# Substitutions in an antibody Fv against a Leptolinea ArsR-type protein

The starting design is an antibody Fv modelled against a mostly helical surface of an HTH arsR-type domain-containing protein from Leptolinea.

Target: MQALADPTRLIILRLIRAMSMTNTDMAAYLGLARPTVSIHARILREAGLIRSWEEGRVTRHEIDPAAVHKLFRDLEKFLDLPSE

Starting design: VH: QVQLQESGPGLVKPSETLSLTCTVSGGSITNNKVTWGWIRQPPGKGLEWIGSIFVPGTTQYNPSLKSRVTISVDTSKNQFSLKMNSMTAADTAVYYCAREDFILDSPTRILIPTGFAYWGQGTLVTVSS VL: QSALTQPPSVSGAPGQRVAISCTGSSANIGFGNEVHWYQQLPRTAPKLLIYGNSNRPSGVPDRFSGSQSGTSASLVITGLQPEDEADYFCQSLDDNLRAHVFGTGTKVTVL

All structures and effects on binding here are a prediction model's plausible guesses, not measurements. Numbering is sequential along each chain.

VH F102, L104 and L111 of CDR-H3 cover a largely nonpolar target patch of I11, L15, A18 and Y29, while CDR-H2 meets target M19, M21 and D25. VL F31 rests against target H69, F72 and R73. Salt bridges join VL E34, D95 and R98 to target R14, R17 and E62, respectively.

## VH I103L

VH I103L, in CDR-H3, gives a large predicted gain. The isoleucine has no lasting contact, and the leucine only grazes target Y29, but neighbouring VH F102 gains a backbone hydrogen bond to that tyrosine. Moving the side-chain branch away from the backbone may let the loop settle better. This mutant becomes the parent sequence.

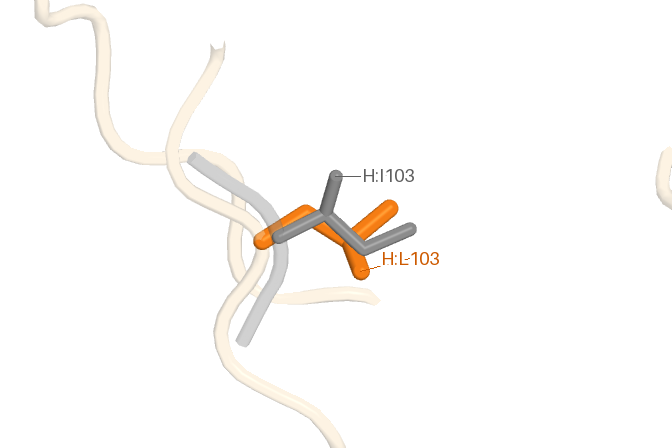
VH I103L, with the old side chain gray and the new one orange; target residues, blue in the close-ups, are too distant to appear here. Only one of the repeated predictions is pictured each time, with dashes for its possible hydrogen bonds; a bond that most other predictions lack is treated as absent in the text.

## VH T58N and VH L104I

With VH T58N in CDR-H2 and VH L104I in CDR-H3, the Fv is predicted to bind far worse. In the parent, the threonine hydrogen-bonds to target D25 and the leucine lies against target I11 and Y29. The mutant cannot be placed reliably, and this pair alone does not show which substitution is responsible.

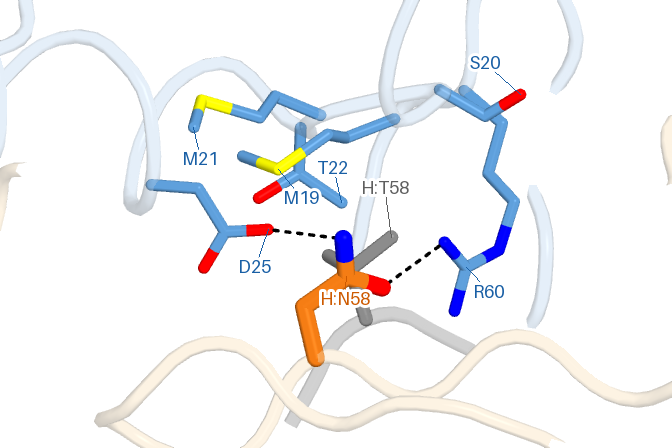
VH T58N near target M21, D25 and R60.

## VH T58N

VH T58N alone also comes out far behind in the prediction, so it needs no second substitution to cause a loss. Its binding mode is uncertain. Asparagine can form hydrogen bonds, but it may not reproduce the geometry of threonine's hydroxyl beside target D25.

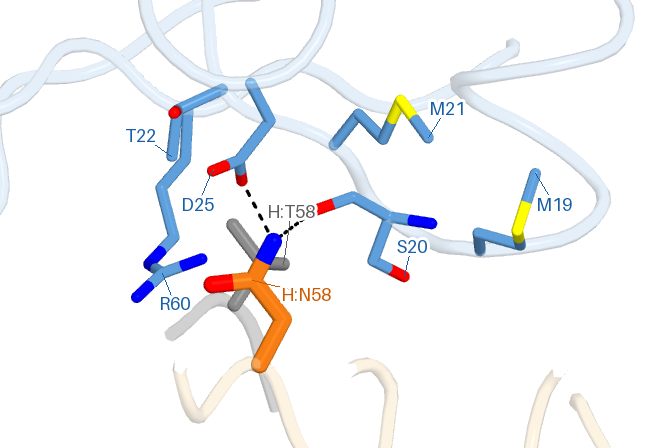
VH T58N with target M19 through T22, D25 and R60.

## VL F31L

VL F31L, in CDR-L1, is predicted to be strongly deleterious. The phenylalanine packs against target H69, F72 and R73, and its backbone hydrogen-bonds to target R17. No dependable pose emerges for leucine, which is hydrophobic but probably cannot replace the broad, flat ring.

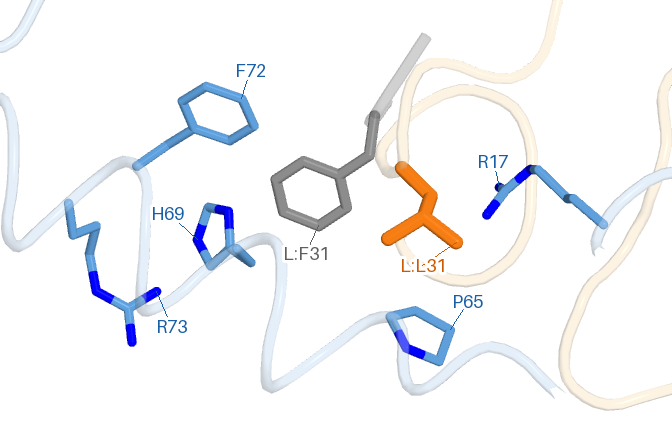
VL F31L among target R17, H69, F72 and R73.

## VL G32M

A large predicted loss follows VL G32M in CDR-L1. Glycine only brushes target R17 and F72, whereas methionine reaches target L13 and R14 and makes a backbone hydrogen bond to R17. However, VL F31 loses its own bond to target R17 and its packing on H69, and VH S52 leaves target M19. The added bulk seems to displace more useful contacts.

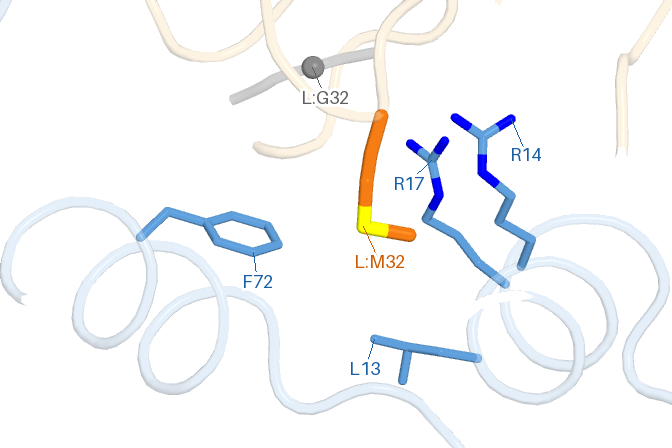
VL G32M beside target L13, R14, R17 and F72.

## VH N32V and VH R109M

The mutant combining VH N32V in CDR-H1 with VH R109M in CDR-H3 is expected to be a much weaker binder. The asparagine hydrogen-bonds to the backbone of target A28, and the arginine leans on target I11. A valine side chain cannot make that bond, but with no trustworthy pose, either substitution could be responsible.

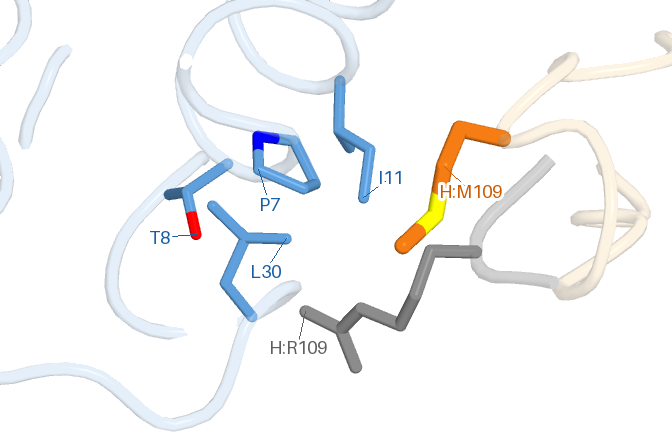
VH R109M near target P7, T8, I11 and L30.

## VH L104S

VH L104S is predicted to bind worse. Leucine covers target I11 and Y29, while serine scarcely reaches Y29, and VL F31 also loses contact with target R73. A small polar side chain probably leaves this nonpolar patch poorly covered.

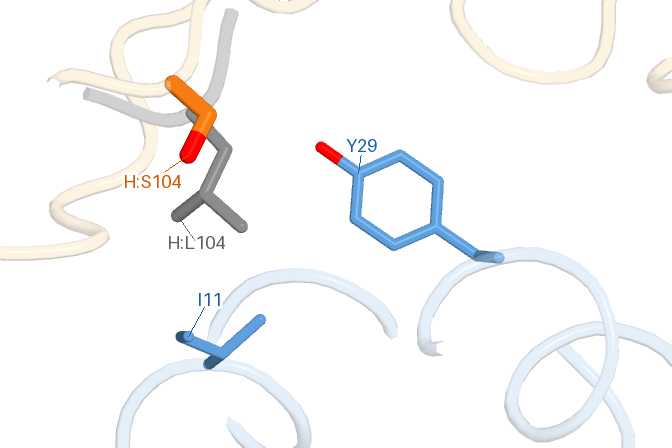
VH L104S with target I11 and Y29.

## VH G57H and VL F31Y

Together, VH G57H and VL F31Y bring a large predicted loss and leave the pose unresolved. The CDR-H2 glycine has no persistent contact, though it may allow a backbone shape that histidine disfavors. Tyrosine keeps the ring that meets target H69, F72 and R73 but adds a hydroxyl that may not fit. The two effects cannot be separated.

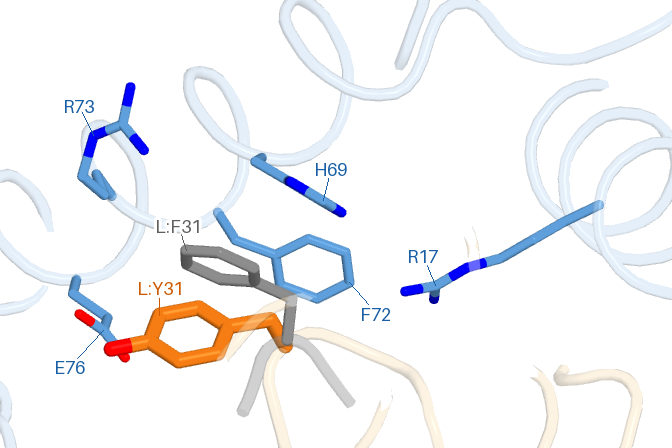
VL F31Y laid onto the parent's pose, near target H69, F72, R73 and E76.

## VH K33L

VH K33L, in CDR-H1, falls far behind in the prediction. Lysine lies along target Y29 and hydrogen-bonds to its backbone. Leucine offers hydrocarbon without the donor tip, a plausible cause, although the mutant's placement is too uncertain to confirm it.

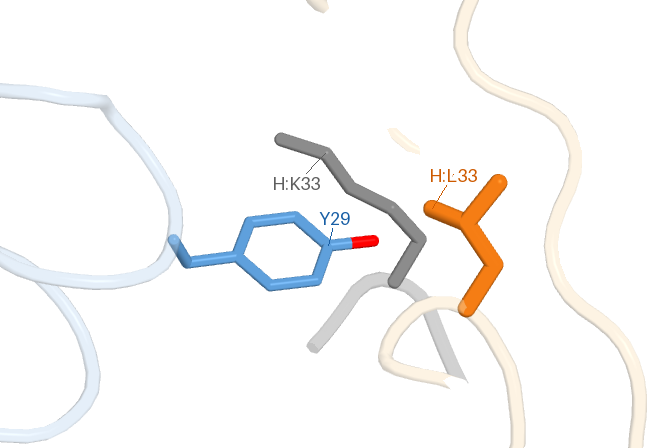
VH K33L next to target Y29.

## VL F31M

VL F31M is expected to make a much weaker binder, and no reliable complex emerges. Flexible methionine, like leucine, appears unable to stand in for the phenyl ring against target H69, F72 and R73, suggesting that shape matters beyond hydrophobicity.

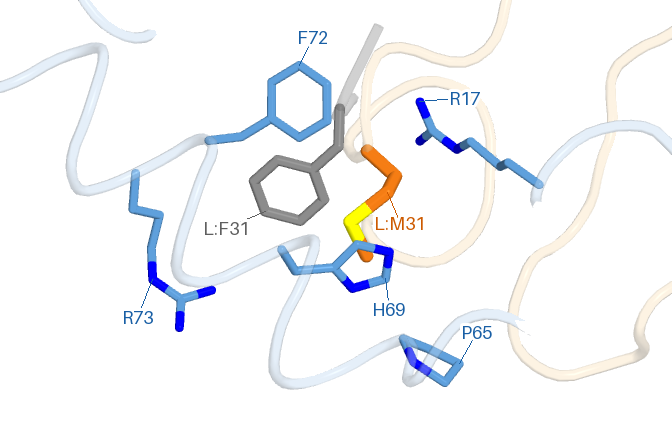
VL F31M overlaid on the parent's pose, with target R17, H69, F72 and R73.

## VH L104I and VL N33Q

Pairing VH L104I with VL N33Q is predicted to be beneficial. In CDR-L1, glutamine packs against target R17, which the shorter asparagine only skims. The isoleucine keeps leucine's contact with target Y29 but drops the one with I11. Glutamine's reach may help, although neither substitution is tested alone. Both enter the parent sequence.

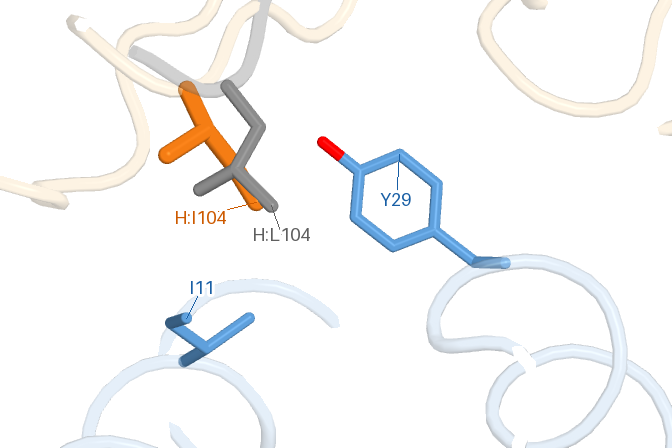
VH L104I beside target I11 and Y29.

## VH T58N

On the updated parent, VH T58N again gives a large predicted loss, with no well-defined pose. Threonine still hydrogen-bonds to target D25 in this parent, which supports the idea that its short hydroxyl side chain suits the site.

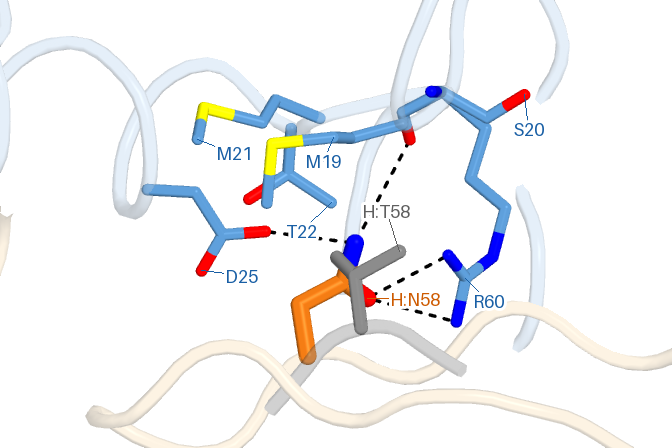
VH T58N and nearby target M21, T22, D25 and R60.

## VH K33I

The VH K33I mutant is predicted to bind far worse and cannot be positioned with confidence. Like leucine, isoleucine lacks the amino group that bonds to the backbone of target Y29, so both results point to a need for lysine's reach and polar tip.

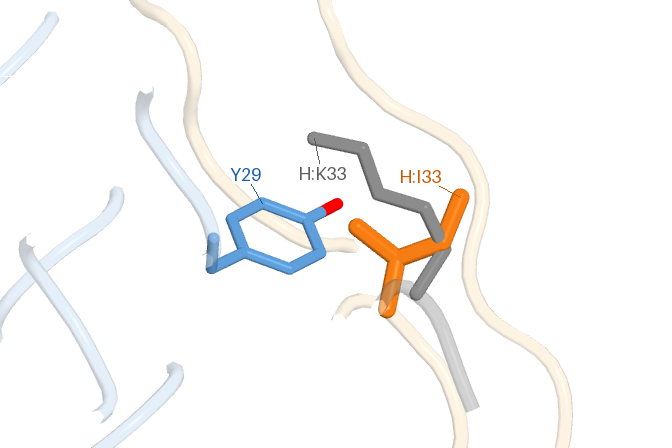
VH K33I placed on the parent's pose, beside target Y29.

## VH P113I

VH P113I, in CDR-H3, comes out ahead in the prediction. Proline grazes target R14, and isoleucine adds only a light touch on A18, which explains little. Elsewhere, VH F102 gains packing on target M19, and framework VL G70 forms a backbone-to-backbone hydrogen bond with target E84. Meanwhile, VH L111 loses target Y29 and VL L93 loses target A18. Removing proline's constraint may let the interface readjust. The substitution joins the parent sequence.

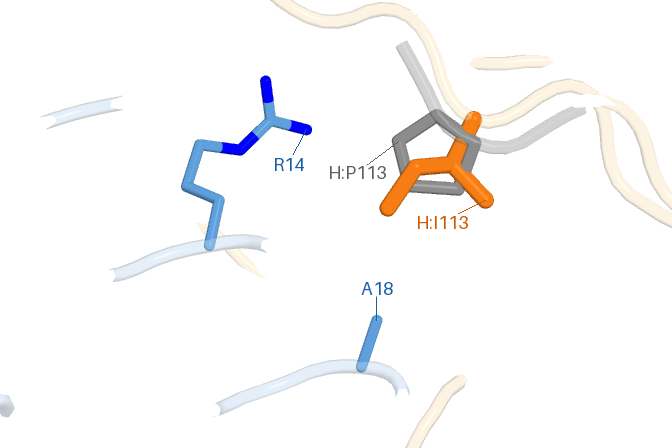
VH P113I near target R14 and A18.

## VH F102Y

VH F102Y is predicted to be about neutral. Tyrosine retains the packing on target L15, A18 and Y29 and the backbone hydrogen bond to Y29, but loses M19. The shared ring presumably does most of the work. The parent keeps phenylalanine.

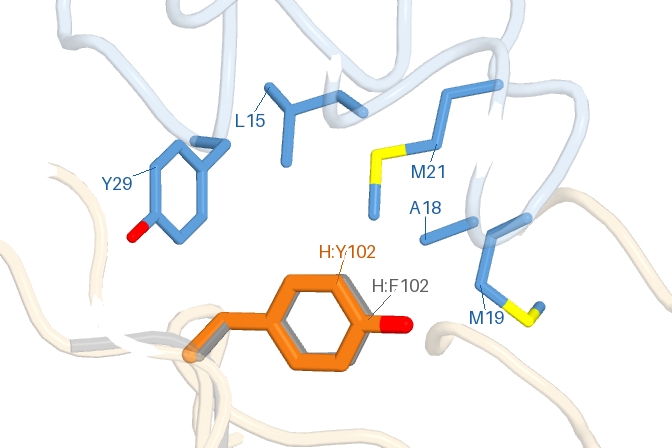
VH F102Y among target L15, A18, M19, M21 and Y29.

## VH N32H and VL R98K

Combining VH N32H with VL R98K, in CDR-L3, is predicted to be deleterious. Histidine rests on target A28 instead of bonding to its backbone. Lysine keeps the salt bridge to target E62 but loses arginine's bond to the I63 backbone. VL L93 regains target A18, while VH L111, VL Q33 and VL G70 lose target I11, R17 and E84, respectively. The missing hydrogen bonds may explain the loss, but neither substitution can be singled out.

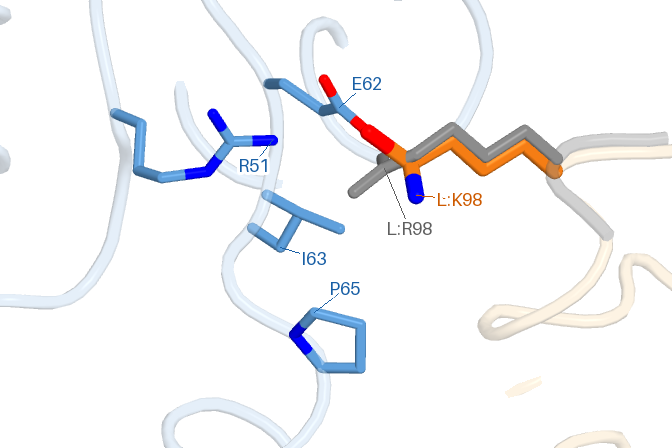
VL R98K with target R51, E62, I63 and P65.

## VH T58R

VH T58R is expected to give a weaker binder. Arginine could in principle pair with target D25, but in the model the hydrogen bond to D25 disappears and the new positive charge sits near target R60. Repulsion probably adds to the cost of losing threonine.

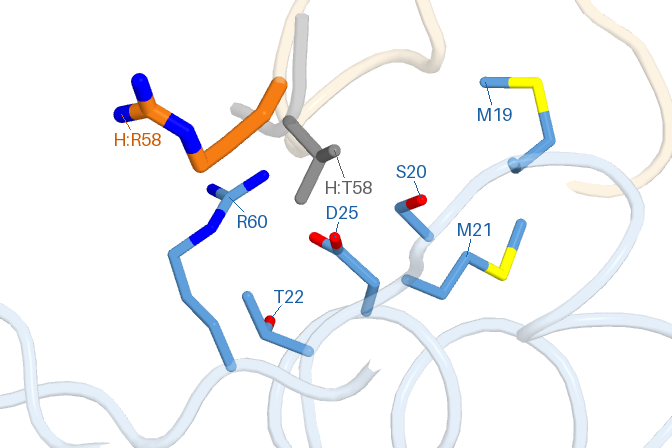
VH T58R near target M21, D25 and R60.

## The resulting design

The best design carries VH I103L, VH L104I, VH P113I and VL N33Q. It is predicted to bind far better than the start, with a confidently modelled interface.

Final design: VH: QVQLQESGPGLVKPSETLSLTCTVSGGSITNNKVTWGWIRQPPGKGLEWIGSIFVPGTTQYNPSLKSRVTISVDTSKNQFSLKMNSMTAADTAVYYCAREDFLIDSPTRILIITGFAYWGQGTLVTVSS VL: QSALTQPPSVSGAPGQRVAISCTGSSANIGFGQEVHWYQQLPRTAPKLLIYGNSNRPSGVPDRFSGSQSGTSASLVITGLQPEDEADYFCQSLDDNLRAHVFGTGTKVTVL

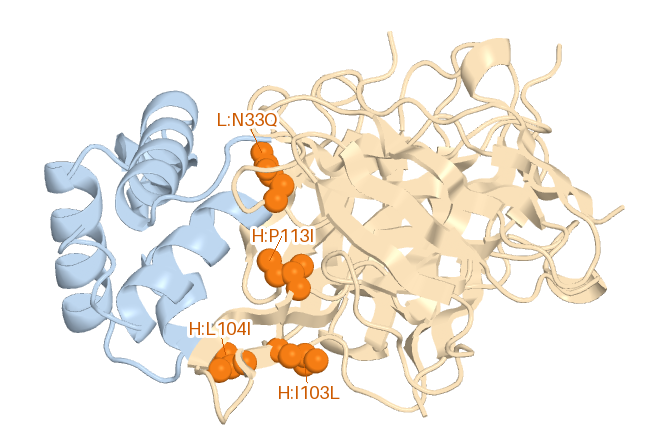
The whole final complex, with the target pale blue, the binder pale orange and the side chains that differ from the start as orange spheres.

## What this target wants

The predictions favor hydrophobic cover from CDR-H3 over target I11, L15, A18, M19 and Y29. That means an aromatic ring at VH 102 and leucine or isoleucine at VH 104, alongside the unvaried VH L111. Leucine at VH 103 and isoleucine at VH 113 are favored too, probably for their effect on loop shape. Against target H69, F72 and R73, the preference is phenylalanine at VL 31, with glycine beside it at VL 32.

Around these patches, the predictions favor precisely placed polar groups: VH T58 for target D25, and VH K33 for the backbone of target Y29. VH N32, VL Q33 and VL R98 also appear useful, though the evidence comes only from paired substitutions. Acidic VL E34 and D95 match target R14 and R17 in the model but are never varied.

The changes to avoid are those that remove these hydrogen bonds, trade the VL 31 ring for a nonaromatic side chain, crowd VL 32, make VH 104 small and polar, or put positive charge beside target R60.